# Side-chain choices for a minibinder against an R3H domain-containing protein

The target sequence comes from a bacterial R3H domain-containing protein: MEENRIQELEREADIAADYLEALLDIADLDGDIELDVEGDRALVAIEGGELSSLVGEDGAVLEALQDLSRLAVQRETGERSRLMLDVAGHRATKKAALTKVGTEAAKKALSSKKPIKMDPMNAFERKVIHDAVGAAGASSESEGEEPNRYIVVLPHP

The starting minibinder: GFIKEVIDEFKKELKKAKNKNEYVSLIAIYGGTKLIEGGEEEYKDLDEEEYEKKMDKLNEVRLQMLEDLLKALAKDDIDGIFKILDETIKENQ

The two are predicted to dock like this:
């Protein structure tokens, strides 16, 4: 990774951190902000004990805060940001939960020898499910159109 | 239009909020996700150049409103929050 690019991403993280520190102060929340650079992305993580309001139902607040952090960076740098925000490990927890769901659906499809139709979900969630199903020895396909696009877990490799 | 609809819903939810962190959550949801979703739906049939121009303007409205709202909240100026929202509707009708 080129040193100039790393410095640009570190600047993005610093701008986002300043913005998020101001938000934490306003909300009277006690969070610690950790900064990193991975690949071509700034990574920002907020850790602490009572941060559920910054995650919201199914991560809705977290997604909004990520979008706003990217806008704050863009206003300052003039360039679009691909910054990734996590709060209280929400993204890792959600990925683990979806992996478990996909693995169980694969096992049910294989044992029953029948397809399993899953509820609609977004593209990231479907990717996690597809990966989990494949790792469990089954296969899967996406069907339908957004926002109603869903996975069908098939009873064979 | 859609900005007024989103902001009217936002004001309704703000009246229910009990503390500053609920205000922050609502500001994030309505300033971030709800406004952009409204713009995506409103402008979906425009050609690419005009769509991006409209979305760029919407993003400037979002950023200006968010800065003003957060400054008002930091000073516990709740009346100022509602005034900012009313001015945003007026300026973008």
């Amino acid at each position: 990774m080129e040193e100039n690019r790393i410095q640009e991403l570190e600047r993005e993280a610093d701008i986002a951190a300043d913005y998020l520190e101001a938000l934490l102060d306003i909300a009277d929340l006690d969070g610690d902000i950790e900064l990193d650079v991975e690949g071509d992305r700034a990574l920002v993580a907020i850790e602490g004990g009572e941060l559920s309001s910054l995650v919201g139902e199914d991560g809705a607040v977290l997604e909004a805060l990520q979008d706003l952090s990217r806008l704050a960076v863009q206003r300052e740098t003039g360039e679009r940001s691909r910054l990734m925000l996590d709060v209280a490990g929400h993204r890792a927890t959600k990925k683990a939960a979806l992996t478990k769901v996909g693995t169980e659906a694969a096992k049910k499809a294989l044992s029953s020898k029948k397809p399993i139709k899953m509820d609609p979900m977004n593209a990231f969630e479907r990717k996690v499910i597809h990966d989990a199903v494949g790792a469990a020895g089954a296969s899967s396909e996406s069907e339908g159109e957004e926002p109603n696009r869903y996975i069908v877990v098939l009873p064979h490799p | 239009g859609f900005i007024k609809e989103v902001i009217d819903e936002f004001k309704k939810e703000l009246k229910k909020a009990k503390n500053k962190n609920e205000y922050v959550s609502l500001i994030a949801i309505y300033g971030g996700t709800k406004l952009i979703e409204g713009g995506e739906e409103e402008y979906k049939d425009l050609d690419e150049e005009e769509y991006e121009k409209k979305m760029d303007k919407l993003n400037e409205v979002r950023l200006q409103m968010l800065e003003d709202l957060l400054k008002a909240l930091a000073k516990d100026d709740i009346d100022g929050i509602f005034k900012i929202l009313d001015e945003t509707i007026k300026e973008n009708q």

All structures and binding effects here are model predictions, so experiments might show something different.

## Variant 1

What happens with isoleucine in place of the binder's Phe2, in helix 1, and lysine in place of Ile36, in helix 2, where neither old residue steadily touches the target?

Result: Computed binding goes up, and this variant becomes the incumbent, the design on which further changes are made. Ile2 makes no steady contact, while Lys36 forms a salt bridge with target Asp67. Pairing opposite charges may help, but the changes cannot be credited separately.

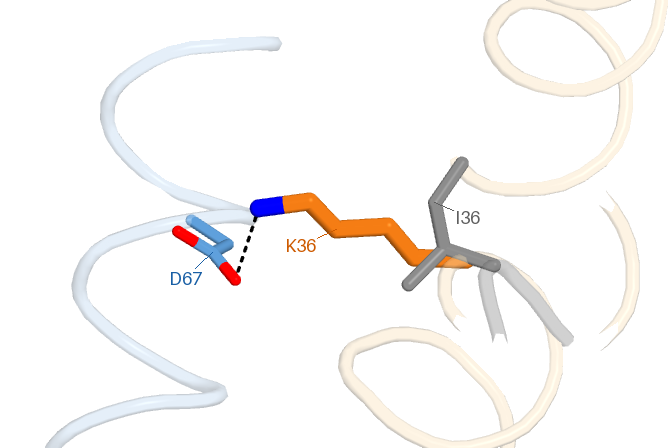
Lysine in place of Ile36 beside target Asp67, with the old side chain gray, the new one orange and the target blue. In every panel, a dashed line is a polar contact in that particular model; the text follows the consensus of the predictions, so the two can differ.

## Variant 2

Binder Ala28, in helix 2, rests against target Leu65, and binder Leu73, in helix 3, against target Ile26. What follows from glutamate in place of Ala28 and phenylalanine in place of Leu73?

Result: Computed binding goes down sharply, and the incumbent stays. No reliable bound arrangement emerges. Burying a charge against leucine is a plausible cause, though the bulkier Phe73 may contribute.

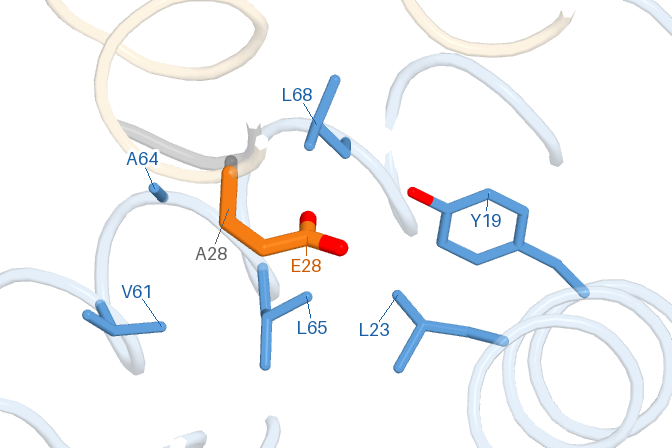
Glutamate in place of Ala28, with target Leu23, Val61, Leu65 and Leu68.

## Variant 3

Binder Val24, in helix 2, touches target Leu23 and Ala27, while binder Asn59, in helix 3, touches target Leu71. How do methionine in place of Val24 and serine in place of Asn59 fare?

Result: The pair sends computed binding down and is dropped. Both positions keep their partners and Met24 adds target Ile26, but binder Ile29 leaves target Ala60. The longer methionine may nudge helix 2 out of position.

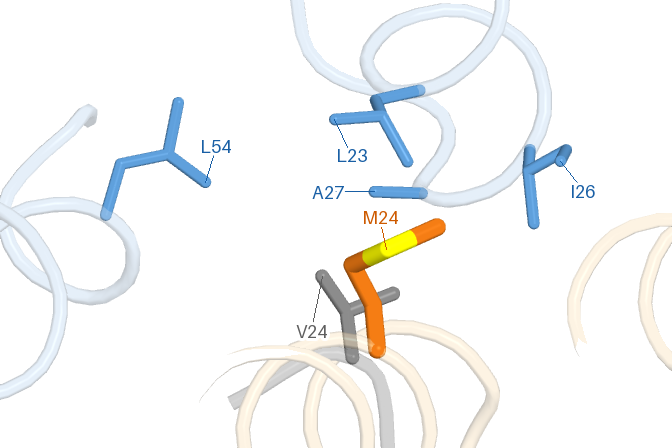
Methionine in place of Val24, with target Leu23, Ile26, Ala27 and Leu54.

## Variant 4

Binder Leu63, in helix 3, lies against target Leu71, Ala72 and Arg75. What comes of aspartate in place of Leu63, together with glutamate in place of Ala28, the neighbor of target Leu65?

Result: Computed binding goes far down, so neither change is kept. Again the binder cannot be placed reliably. Glu28 is the shared suspect, but both changes put a charge where a nonpolar side chain sat.

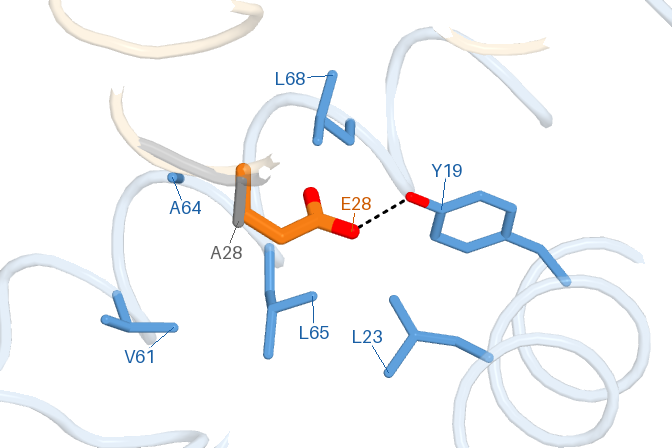
Glutamate in place of Ala28, with target Tyr19, Ala64, Leu65 and Leu68.

## Variant 5

In binder helix 2, Asn21 touches target Ser53, and Ser25 hydrogen-bonds to that residue's backbone. What is the effect of lysine in place of Asn21 and valine in place of Ser25?

Result: Computed binding goes up, giving a new incumbent. Lys21 lies along target Ala27, Leu29 and Ser53, and Val25 meets Ser53. Binder Lys20 and Val24 also reach target Ile26, although binder Ile29 loses target Ala60. Broader nonpolar contact may outweigh the lost hydrogen bond.

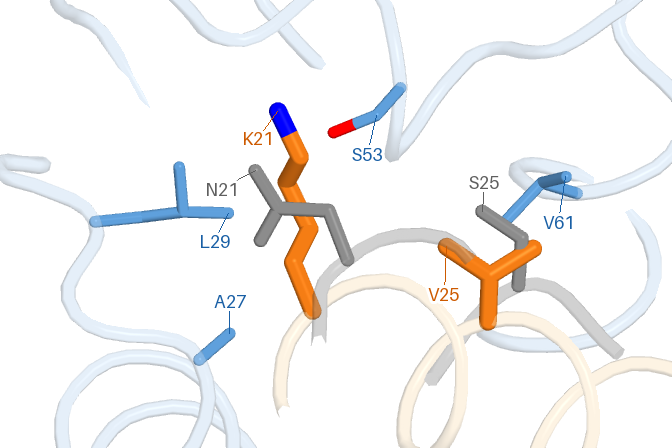
Lysine in place of Asn21 and valine in place of Ser25, with target Ala27, Leu29, Ser53 and Val61.

## Variant 6

Binder Lys12, in helix 1, has no steady target partner, and Thr33, in helix 2, touches target Ala64. What about glutamate in place of Lys12 and lysine in place of Thr33?

Result: Computed binding holds about level, and the incumbent remains. Glu12 stays free of the target and Lys33 still meets Ala64, suggesting room for a longer side chain there.

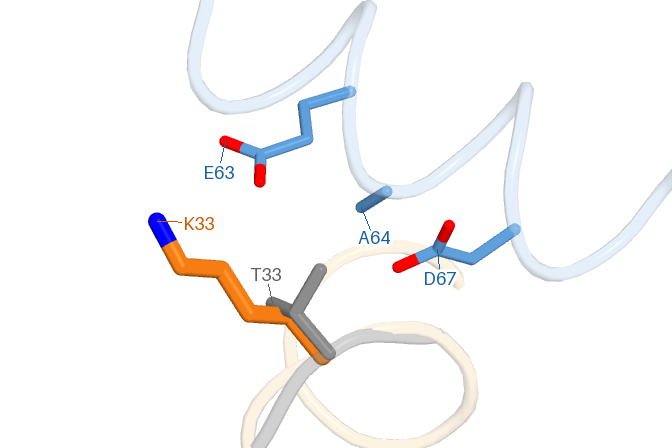
Lysine in place of Thr33, with target Glu63, Ala64 and Asp67.

## Variant 7

Binder Val24 nestles among target Leu23, Ile26 and Ala27, and binder Val25 touches target Ser53. How does the design respond to tyrosine in place of Val24 and serine in place of Val25?

Result: Computed binding goes down steeply, and the variant is set aside. Tyr24 shifts to target Ser53 and Leu54, Ser25 only grazes target Val61, and binder Ala74 loses target Ile26. The ring is probably too large for valine's niche, though the polar serine may also matter.

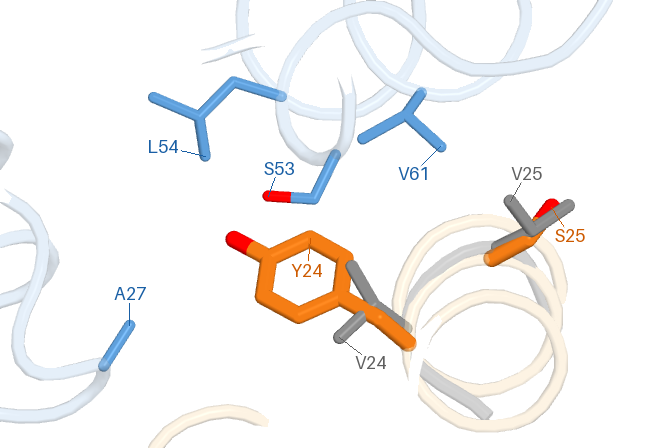
Tyrosine in place of Val24 and serine in place of Val25, with the old binder overlaid on the new pose near target Ala27, Ser53, Leu54 and Val61.

## Variant 8

In binder helix 3, Arg62 and Leu63 both touch target Leu71, and Leu63 also reaches target Ala72 and Arg75. Where do lysine in place of Arg62 and asparagine in place of Leu63 lead?

Result: The incumbent stays, as computed binding goes down by a wide margin. Both new residues merely brush Leu71, and Asn63 hardly reaches Arg75. Losing leucine's nonpolar surface is a likely cause, although it is not tested alone.

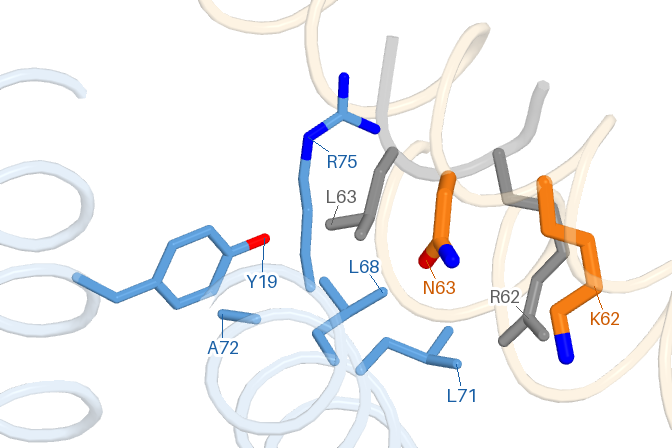
Lysine in place of Arg62 and asparagine in place of Leu63, with target Leu71, Ala72 and Arg75.

## Variant 9

Binder Lys36 now only skims target Asp67, while binder Arg62 leans on target Leu71. What happens with histidine in place of Lys36 and valine in place of Arg62?

Result: Computed binding is essentially unchanged, and the pair is not kept. Neither new residue holds a steady contact, so the old contacts appear dispensable.

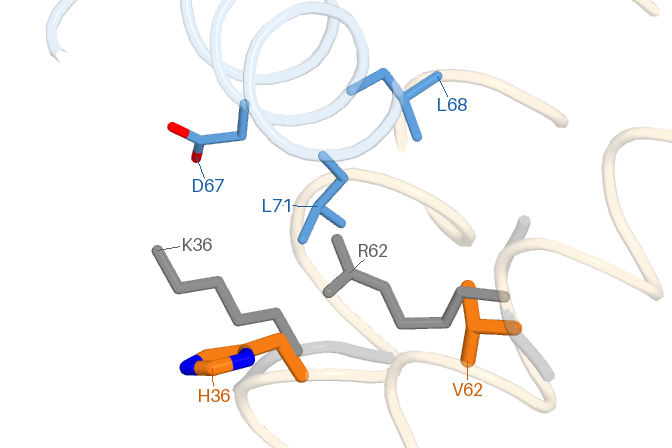
Histidine in place of Lys36 and valine in place of Arg62, with target Asp67, Leu68 and Leu71.

## Variant 10

Binder Ile2, in helix 1, and Val61, in helix 3, lack steady target contacts. What do phenylalanine in place of Ile2 and isoleucine in place of Val61 bring?

Result: Computed binding scarcely moves, leaving the incumbent in place. Some contacts shift elsewhere, but neither new residue engages the target. This hints that position 2 matters little in variant 1.

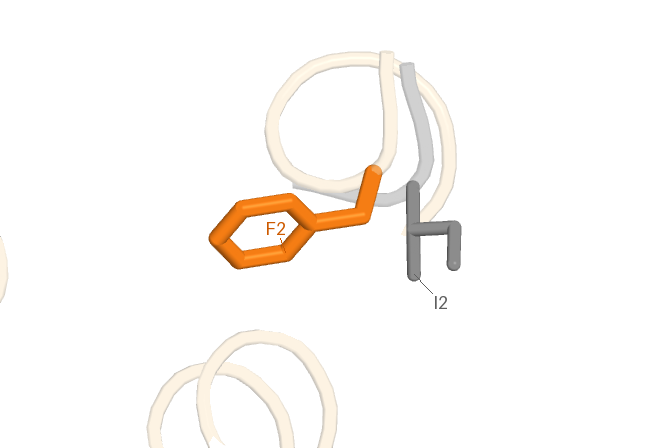
Phenylalanine in place of Ile2, with no target residue close enough to draw.

## Variant 11

In binder helix 3, Leu66 sits against target Leu68, and Glu67 makes only glancing contact with target Arg75. How do valine in place of Leu66 and aspartate in place of Glu67 fare?

Result: Computed binding goes up, and both changes join the incumbent. Val66 keeps Leu68, and the binder's Asp67 forms a salt bridge with Arg75. Binder Ile29 and Leu63 gain target Ala60 and Tyr19 respectively, while binder Lys20, Lys21 and Arg62 lose some contact. The shorter side chains may let the helices settle more favorably.

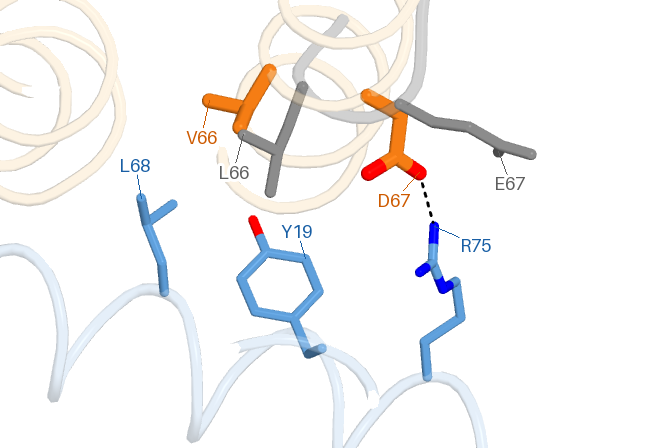
Valine in place of Leu66 and aspartate in place of Glu67, with target Tyr19, Leu68 and Arg75.

## Variant 12

Binder Gly32, in helix 2, just grazes target Ala64, Asp67 and Leu68, and binder Leu70, in helix 3, touches target Ile26. What follows from isoleucine in place of Gly32 and phenylalanine in place of Leu70?

Result: Computed binding stays about the same, and the incumbent stands. Ile32 presses against the residues glycine grazed, and Phe70 adds target Tyr19, Leu23 and Leu68. Contacts lost by binder Thr33, Lys36 and Leu63 may offset these gains.

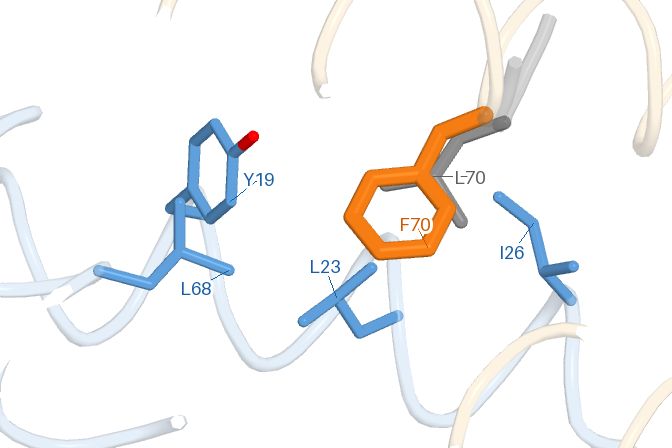
Phenylalanine in place of Leu70, with target Tyr19, Leu23, Ile26 and Leu68.

## Variant 13

In binder helix 2, Lys20 brushes target Ile26, and Lys21 touches target Leu29 and Ser53. What about arginine in place of both Lys20 and Lys21?

Result: There is little difference in computed binding, so the lysines stay. Arg20 rests on Ile26 and Arg21 keeps the same partners, as might be expected of similarly long, positive side chains.

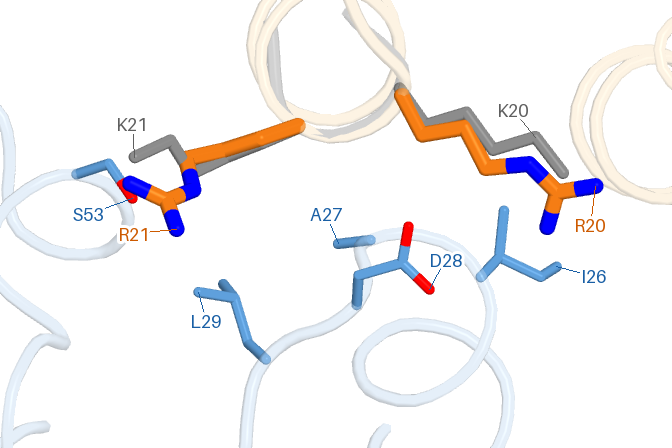
Arginine in place of Lys20 and Lys21, with target Ile26, Asp28, Leu29 and Ser53.

## Variant 14

Binder Ala28 touches target Leu65, and binder Leu73 touches target Ile26. What is the effect of glycine in place of Ala28 and phenylalanine in place of Leu73?

Result: Computed binding goes down, and both changes are dropped. Phe73 keeps Ile26, but Gly28 loses Leu65 and only skims target Ala64 and Leu68. Glycine may leave a cavity and loosen the helix, though Phe73, also present in variant 2, could share the blame.

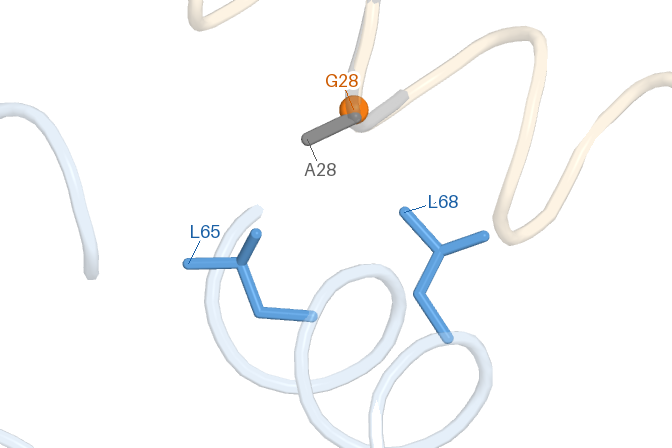
Glycine in place of Ala28, with target Leu65 and Leu68.

## Variant 15

Binder Val25 meets target Ser53, and binder Lys36 currently forms a salt bridge with target Asp67. Where do alanine in place of Val25 and threonine in place of Lys36 lead?

Result: Computed binding remains roughly level, and the incumbent is retained. Ala25 touches target Val61, while Thr36 has no steady partner. A small nonpolar residue seems sufficient at 25, and the bridge again looks optional, leaving variant 1's gain without a clear explanation.

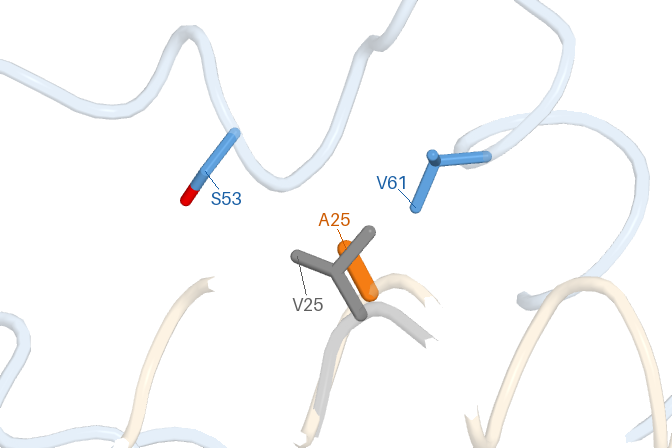
Alanine in place of Val25, with target Ser53 and Val61.

## Variant 16

Binder Lys21 lies along target Leu29 and Ser53, and binder Ala74, in helix 3, touches target Ile26. What comes of methionine in place of Lys21 and lysine in place of Ala74?

Result: Computed binding hardly shifts, and neither change is adopted. Both positions keep their partners, and Lys74 adds a salt bridge to target Asp25. Length may matter more than charge at position 21.

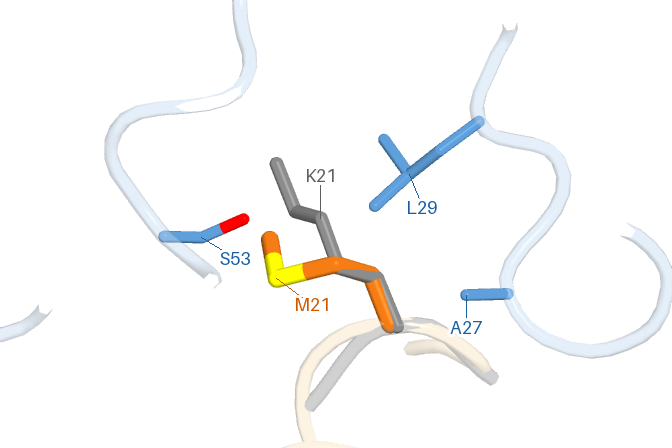
Methionine in place of Lys21, with target Ala27, Leu29 and Ser53.

## What the predictions favor

The best design is variant 11, whose computed binding is far above the start's. It carries Ile2, Lys21, Val25, Lys36, Val66 and Asp67.

Its sequence: GIIKEVIDEFKKELKKAKNKKEYVVLIAIYGGTKLKEGGEEEYKDLDEEEYEKKMDKLNEVRLQMVDDLLKALAKDDIDGIFKILDETIKENQ

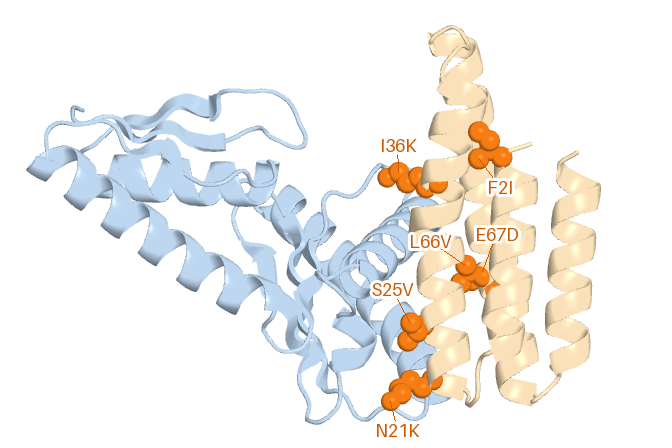
The final complex, with the target pale blue, the binder pale orange and side chains that differ from the start as orange spheres.

The predictions favor close nonpolar packing from binder helices 2 and 3, though paired changes make each position's preference an inference. On helix 2, they favor compact valine at 24 against target Leu23, Ile26 and Ala27, and alanine at 28 against target Leu65. Near target Ser53, they prefer a long side chain at 21 and a small nonpolar one at 25.

On helix 3, they favor leucine at 63 against target Tyr19, Leu71, Ala72 and Arg75. Valine at 66 and aspartate at 67 do well together, facing target Leu68 and Arg75, while binder Leu70 and Leu73 cover target Ile26.

The changes to avoid are bulk at binder position 24, glutamate or glycine at 28, short polar residues at 63 and possibly phenylalanine at 73. Extra contacts or peripheral salt bridges do not reliably raise computed binding.